# Substitutions in a nanobody designed against a Terrabacteria metal-binding protein

The binder, a 120-residue nanobody, covers a surface of a Terrabacteria metal-binding protein that has two adjoining parts. One is a hollow formed by short strands, loops and a helix, rich in aromatic residues. The other is a second helix bearing basic and hydrophobic side chains, together with the loop leading into it.

Target sequence: MDKLYKLIDDKGNEYLSKDKGKYGGYNGKEKIYGRLDCKSANSWIEKGYYVDKRVFFASEYDAVMAGFRPCGYCMREKYLLWKSDPIKFKESIINQNKDMEM

Starting nanobody: QVKLQQSGGGLVQPGGSLRLSCAASESIDPLGDWGWYRQAPGNQRELVATIDVLGRTNYADSVKGRFTISRDNAKNTVYLQMNNLEPGDTAVYYCNLRDDYGFPPPQDYWGQGTQVTVSS

The predicted pose of the binder on its target:
Amino acid sequence: MDKLYKLIDDKGNEYLSKDKGKYGGYNGKEKIYGRLDCKSANSWIEKGYYVDKRVFFASEYDAVMAGFRPCGYCMREKYLLWKSDPIKFKESIINQNKDMEM
Amino acid sequence: QVKLQQSGGGLVQPGGSLRLSCAASESIDPLGDWGWYRQAPGNQRELVATIDVLGRTNYADSVKGRFTISRDNAKNTVYLQMNNLEPGDTAVYYCNLRDDYGFPPPQDYWGQGTQVTVSS
Repeated sequence: MDKLYKLIDDKGNEYLSKDKGKYGGYNGKEKIYGRLDCKSANSWIEKGYYVDKRVFFASEYDAVMAGFRPCGYCMREKYLLWKSDPIKFKESIINQNKDMEM
Repeated sequence: QVKLQQSGGGLVQPGGSLRLSCAASESIDPLGDWGWYRQAPGNQRELVATIDVLGRTNYADSVKGRFTISRDNAKNTVYLQMNNLEPGDTAVYYCNLRDDYGFPPPQDYWGQGTQVTVSS
């Protein structure tokens, strides 16, 4: 039986996929993304949080373009950059994505 | 589980100084935003000062220039230096640590309170 995951594209649209993607997220009042192996996020999920707000992303670019900010636990350096200068943070992800597409 | 232990406070003459301390029982992560609040009898708890994870500070107008908030992340401790104290500063002072830099829910921790009395 194939499980389908709820993913978010770079426009913020939801779609279903058999592929979990590379990042996990929380799509509530705050929009937060992090690594799939984030211990903090996974601990809350095991306790039953996020049942209806858990989403996934094929790439970090998709998460950031959809308005998600990095988790301060598993992506601390990016979180601190985002907290100090969200515009510069977003530009850094856009530039990173250009390098990967080339 | 994180517990906040406050120290300092007491009775002081007008114009005097006190330094409050508040230490978290757990060493390290989460790094949070610290705050000091105060509550006089019959009043609502009011914000005195905050300091975020980047070291940016904010102060209530009534204490600007007289109070200084600082943090020592290695000791998981926040301080409030209170100078030129006035009778209107008399209150129970509470420290707060707010951890909202990870996934929700945010965690809020409060100290037990420390009495500061400025006698005229």

All structures here are computed, and the effects on binding are estimates that no experiment has tested. Residues are numbered sequentially along each chain, not by an antibody scheme.

In the starting complex, CDR3 of the binder lies along the target loop containing R69, G72 and Y73, then reaches into the hollow near target Y26, I32 and W44. CDR1 and CDR2 face the helix carrying target R76, K83 and S84. Substitutions always refer to the binder. Each mutant is made from, and compared with, the template, meaning the best design up to that point.

(1) When L31→Y/L54→A is modeled, the complex is strongly destabilized. In the template, CDR1 residue L31 rests against target R76, and CDR2 residue L54 against target K83 and S84. The mutant cannot be placed reliably on the target. A bulkier side chain at one site or lost hydrophobic surface at the other could be responsible.

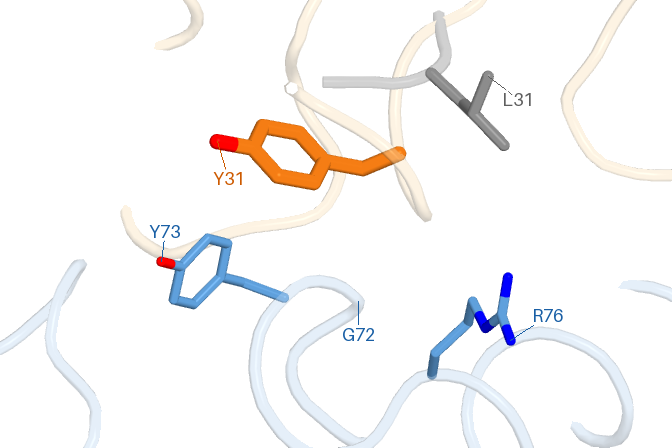
L31→Y near target G72, Y73 and R76, with the old side chain in gray, the new one in orange and target residues in blue. Here and below, any dashes link polar atoms that lie close in one sampled model; the discussion ignores those that don't recur across predictions.

(2) By the model's reckoning, the G55→L/Y101→F mutant is a stronger binder than the template. Position 55 in CDR2 makes no lasting contact as either residue. F101 in CDR3 keeps the tyrosine's backbone hydrogen bonds to target R69 and G72 and its packing against G72, Y73 and Y79, so the hydroxyl appears dispensable. Binder L31 gains contact with target G72 and L80, and binder D52 with target K83, while the bond from the binder's P104 backbone to target Y50 is lost. Neither substitution can be credited alone, and both are carried forward.

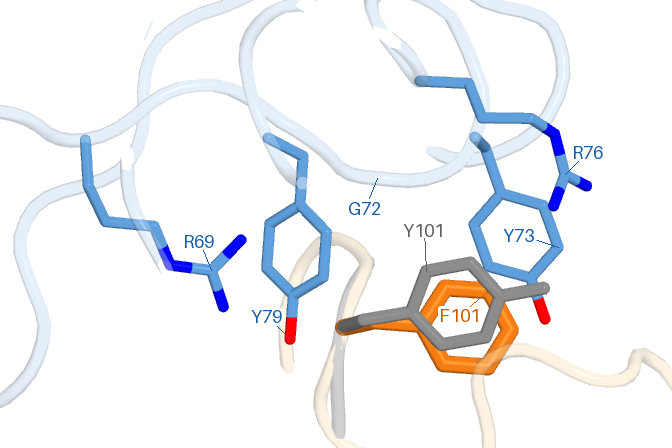
Y101→F beside target R69, G72, Y73, R76 and Y79.

(3) With D29→E, predicted binding goes down. D29 in CDR1 forms a salt bridge with target R76, whereas glutamate only grazes that arginine. Binder L31 also loses target G72 and L80, although binder P104 regains its bond to target Y50. Since the charge is unchanged, the extra methylene probably puts the carboxylate out of position.

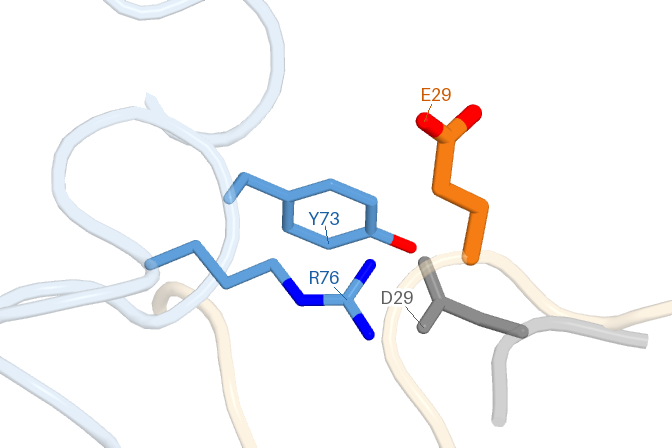
D29→E near target Y73 and R76.

(4) Modeling F103→W destabilizes the complex. F103 in CDR3 fills the hollow, touching target G25, Y26, I32, Y33, G34, C38, A41, Y50 and C71. Tryptophan keeps G25, Y26 and A41 but otherwise shifts to S40 and W44, which suggests that the indole is too large to seat as deeply. Binder L31 and D52 lose contacts too, and new ones, including a salt bridge from binder D100 to target K83, do not compensate.

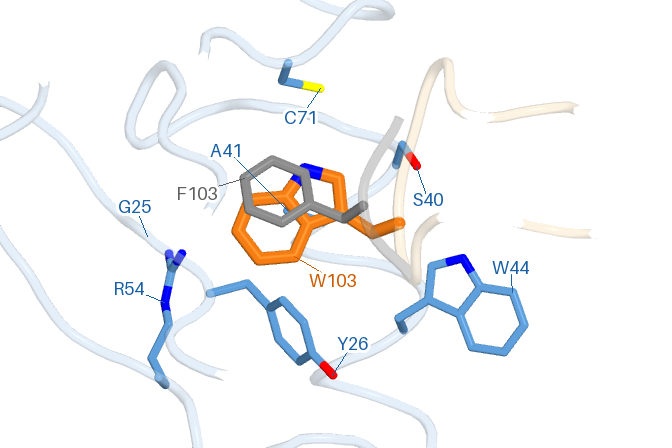
F103→W among target G25, Y26, S40, A41, W44, R54 and C71.

(5) The G102→W mutant is predicted to bind much more weakly than the template. The backbone of G102 in CDR3 hydrogen bonds to target R69. Tryptophan gives up this bond and leans on target S40 instead. Binder F101 also loses its bond to target R69, and binder D99 its bond to target Y73. Binder D100 reaches target Y79 and K83 but comes close to the like-charged E30. A side chain here seems to push CDR3 out of register with the target loop.

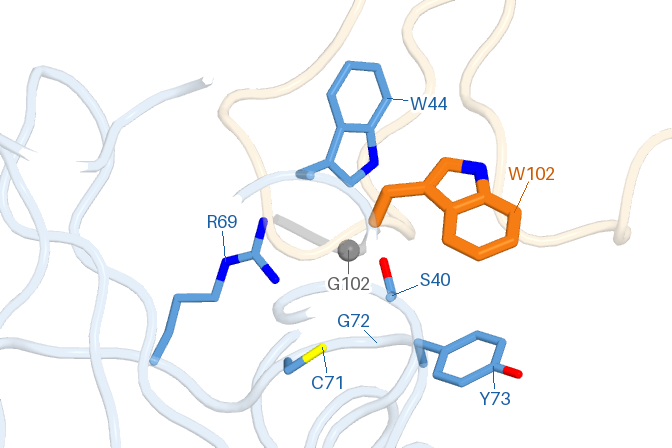
G102→W near target S40, W44, R69, C71, G72 and Y73.

(6) D29→Y lowers computed binding. The salt bridge to target R76 gives way to a glancing contact with target Y73, and binder L31 slips off target L80. A neutral aromatic ring is apparently a poor replacement for the charge pair.

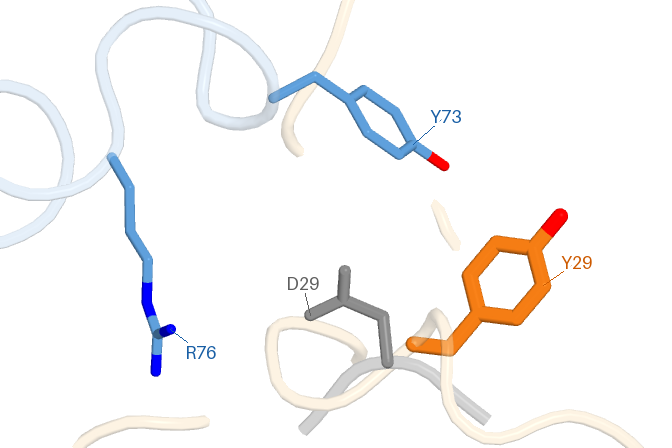
D29→Y near target Y73 and R76.

(7) When L31→S/Q107→F is modeled, the complex is greatly destabilized. L31 in the template nestles among target G72, R76, Y79 and L80, while Q107 in CDR3 just brushes target W44. No dependable binding mode emerges for the mutant. Serine would leave the leucine's hydrophobic site largely empty, a plausible cause, though Q107→F may contribute.

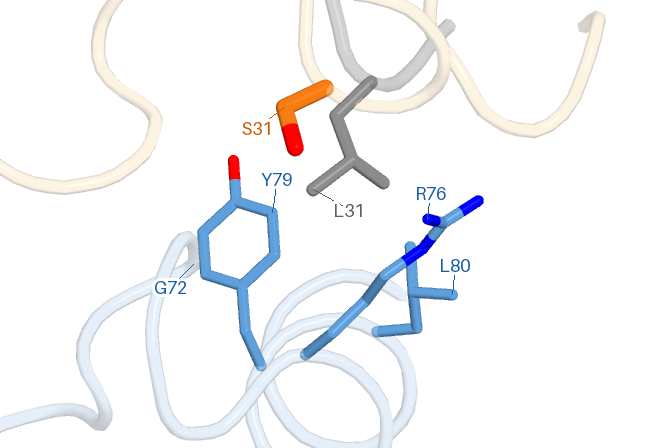
L31→S beside target G72, R76, Y79 and L80.

(8) The G32→K mutant is computed to be a stronger binder than the template. Neither glycine nor lysine at this CDR1 position touches the target consistently. The only contact gained is the bond from the binder's P104 backbone to target Y50. The contacts do not explain how this arises, and an indirect effect on loop conformation is one possibility. K32 joins the template.

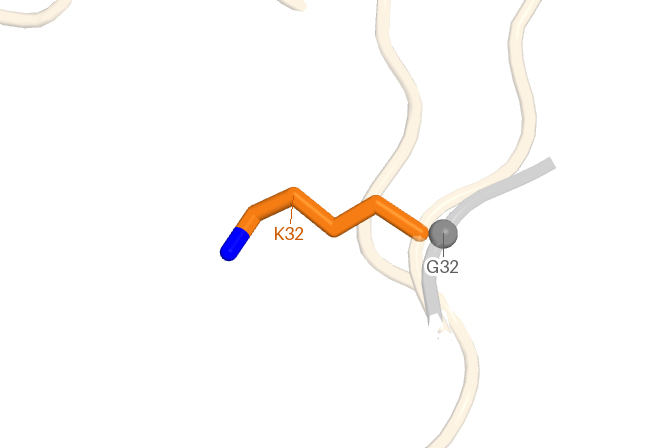
G32→K, with no target residue close enough to be drawn.

(9) With D29→G/P105→S, predicted binding falls sharply. Glycine removes the partner of target R76, and serine replaces a CDR3 proline that lies against target W44 and Y49. The mutant's position on the target is uncertain. Both substitutions trade an interacting side chain for a smaller, more flexible residue, and either could account for the loss.

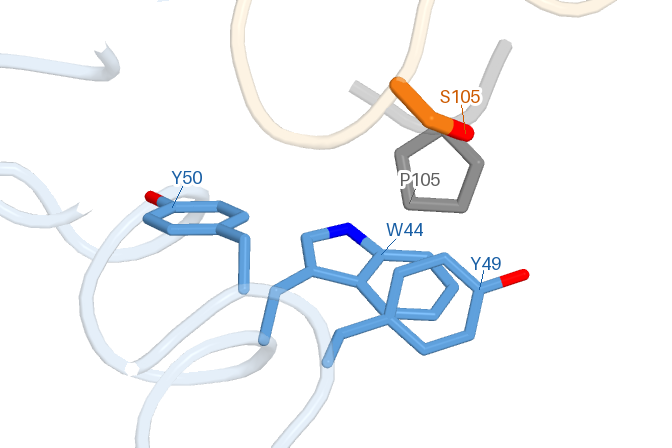
P105→S beside target W44, Y49 and Y50.

(10) Modeling D29→W/P104→R severely destabilizes the complex. Besides the salt bridge from binder D29 to target R76, the template has P104 in CDR3 resting on target Y26 and I32 and bonded to Y50. The mutant yields no trustworthy arrangement. A long, charged arginine seems ill suited to this hydrophobic site, but its effect cannot be separated from that of losing the aspartate.

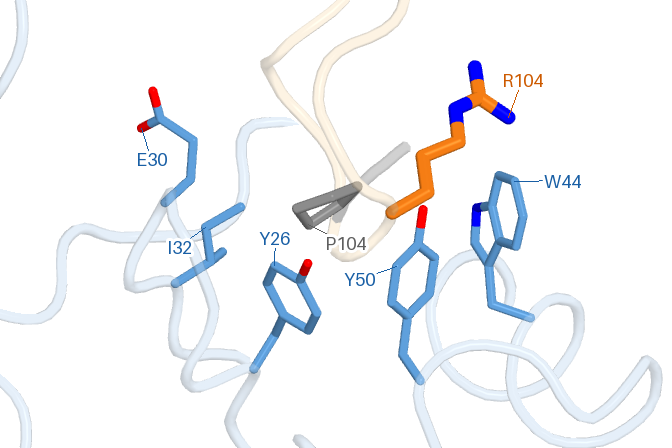
P104→R near target Y26, E30, I32, W44 and Y50.

(11) By the model's reckoning, the D29→G/L31→I mutant binds far more weakly than the template. G29 has no persistent contact, and I31 keeps target R76 and Y79 but not G72 or L80. In CDR3, G102 and P104 lose their bonds to target R69 and Y50, and F103 withdraws from target G34. A new salt bridge from binder D33 to target K83 does not make up for this. Loosening CDR1 appears to disturb the interface well beyond the substituted sites.

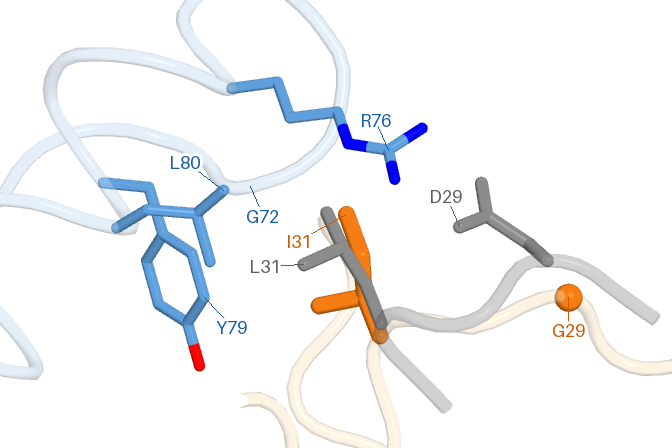
D29→G and L31→I near target G72, R76, Y79 and L80.

(12) D52→H causes a large drop in expected binding. D52 in CDR2 lies against target K83, and with histidine the binder has no well-defined placement. Although no salt bridge is seen at this position, a small acidic residue probably suits the neighboring lysine better than a bulkier, mostly neutral ring.

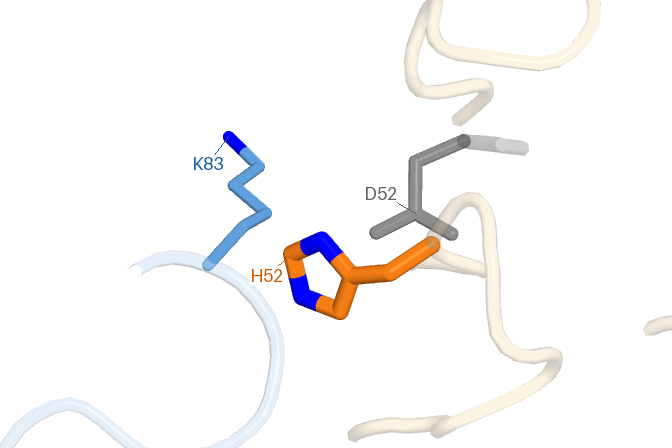
D52→H beside target K83.

(13) When D99→W/F101→T is modeled, the complex is strongly destabilized. D99 in CDR3 touches and hydrogen bonds to target Y73, and F101 lies against target G72, Y73 and Y79. The mutant does not dock convincingly. Tryptophan removes a hydrogen-bonding carboxylate, and threonine brings a polar group to a site of nonpolar packing, so either may be at fault.

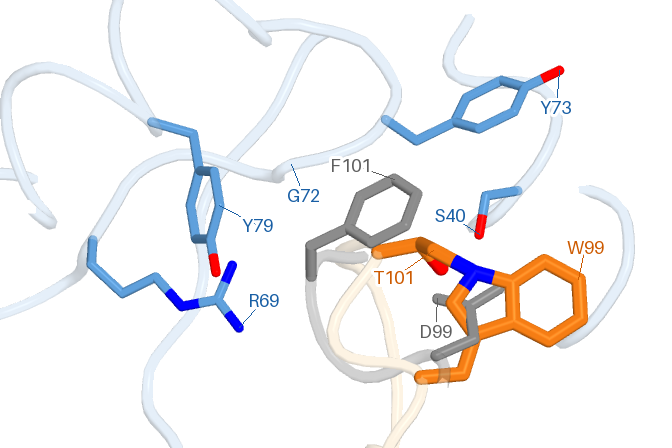
D99→W and F101→T near target S40, R69, G72, Y73 and Y79.

(14) The D52→E/G102→T mutant is predicted to be a much weaker binder than the template. It lengthens the side chain next to target K83 and adds a branched one where the binder backbone bonds to target R69. No reliable complex results. The loss agrees with the sensitivity of position 102 in mutant 5, leaving it unclear whether glutamate alone would be tolerated at 52.

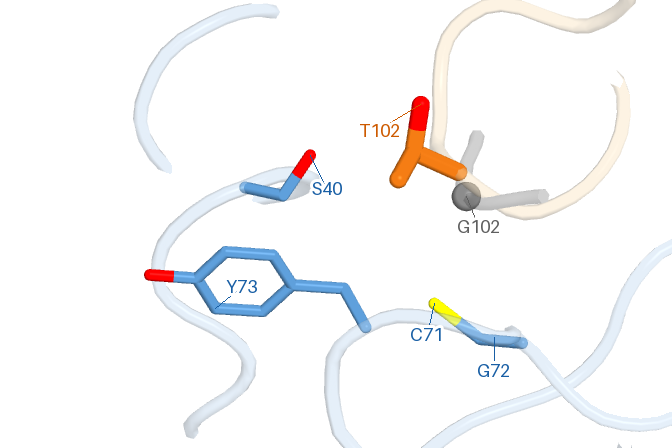
G102→T near target S40, C71, G72 and Y73.

(15) With L31→Y/G102→V, computed binding goes down steeply. Both substitutions add bulk, one against the target's R76 helix and the other beside its R69 loop, and the mutant's placement is unresolved. Crowding at either site is plausible. Tryptophan, threonine and valine at 102 all accompany large losses, though only tryptophan is tested alone.

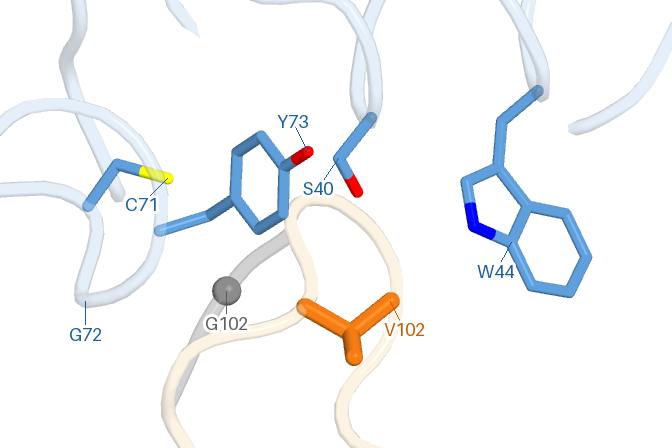
G102→V near target S40, W44, C71, G72 and Y73.

(16) Modeling P105→I greatly destabilizes the complex. The proline ring sits against target W44 and Y49, and with isoleucine no credible binding mode is found. Hydrophobicity alone is evidently insufficient. The ring's compact shape or its restraint on the CDR3 backbone probably matters, which also fits the serine in mutant 9.

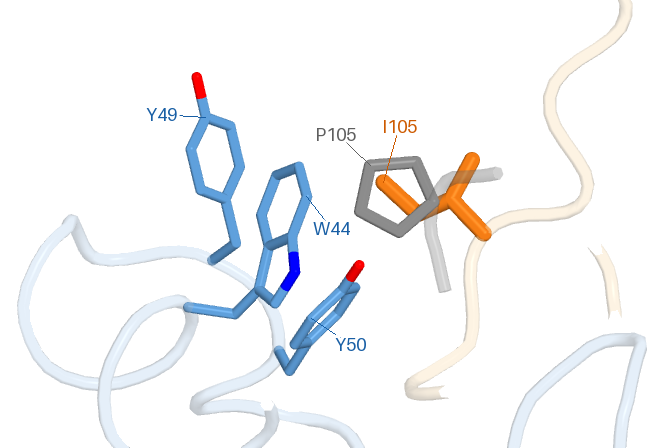
P105→I beside target W44, Y49 and Y50.

(17) By the model's reckoning, the D29→N mutant is a far weaker binder than the template. Asparagine is nearly the size of aspartate but cannot form a salt bridge with target R76, and the binder no longer settles into a clear position. Together with the glutamate result, this suggests that the site needs both negative charge and short reach.

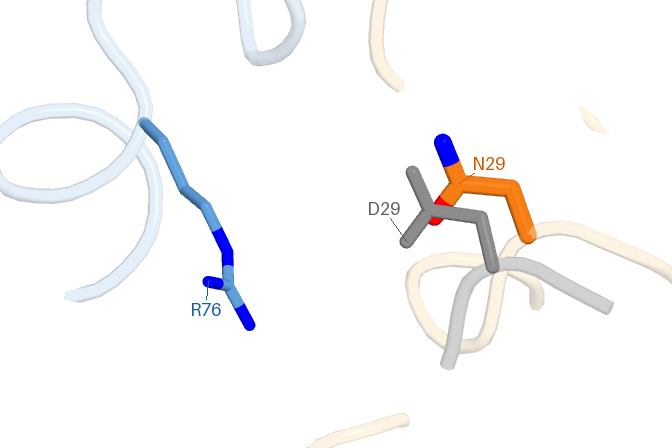
D29→N beside target R76.

(18) With P30→I/F101→V, predicted binding goes up. Position 30 in CDR1 makes only slight contact with target R76 as either residue. V101 preserves the backbone bonds to target R69 and G72 and the packing against G72, Y73 and Y79, so an aromatic ring is not required. The binder's F103 backbone gains a hydrogen bond to target S40. Valine's tolerance suggests that size alone does not explain mutant 13. The gain cannot be assigned to either substitution, and both are kept.

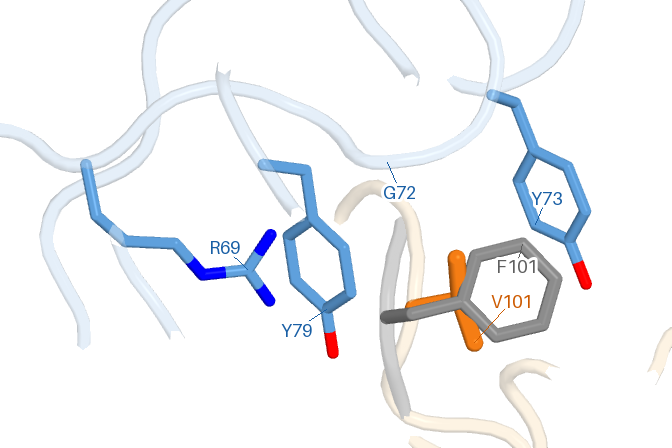
F101→V beside target R69, G72, Y73 and Y79.

Mutant 18 is the best design overall, differing from the start by P30→I/G32→K/G55→L/Y101→V. It is predicted to bind far better than the starting nanobody, although confidence in its modeled interface is only moderate.

Final nanobody: QVKLQQSGGGLVQPGGSLRLSCAASESIDILKDWGWYRQAPGNQRELVATIDVLLRTNYADSVKGRFTISRDNAKNTVYLQMNNLEPGDTAVYYCNLRDDVGFPPPQDYWGQGTQVTVSS

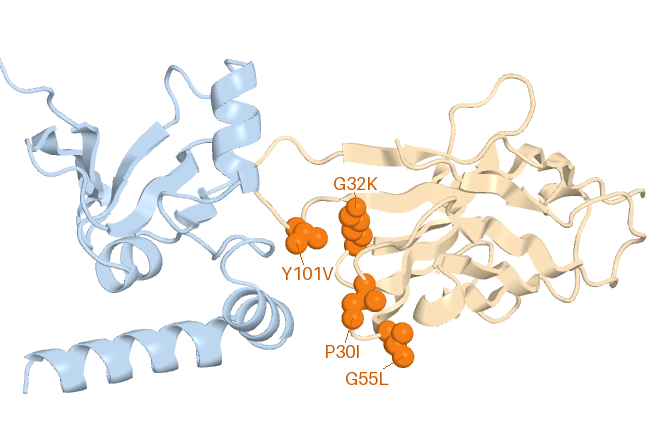
The whole final complex, with the target in pale blue, the binder in pale orange and side chains that differ from the start as orange spheres.

In the target's hollow, the predictions favor phenylalanine at binder position 103, followed by prolines against target Y26 and I32 (position 104) and W44 and Y49 (position 105). The evidence for P104 is less direct, since it is never replaced alone. Along the target's R69–Y73 loop, they favor an undisturbed run of backbone hydrogen bonds from binder positions 100 to 102, with glycine at 102, a nonpolar residue such as valine or phenylalanine at 101, and D99 retained beside target Y73.

On the target's basic helix, the predictions favor aspartate at binder position 29 to pair with R76 and aspartate at 52 beside K83. They also favor leucine at 31 against target R76, Y79 and L80, although every replacement there comes with a second substitution. They disfavor neutralizing or lengthening D29, placing histidine at 52, adding a side chain at 102, enlarging F103 and replacing P105. The room for change appears to lie at binder positions 30, 32 and 55, which have little or no contact with the target, and at 101, provided its backbone bonds and packing survive.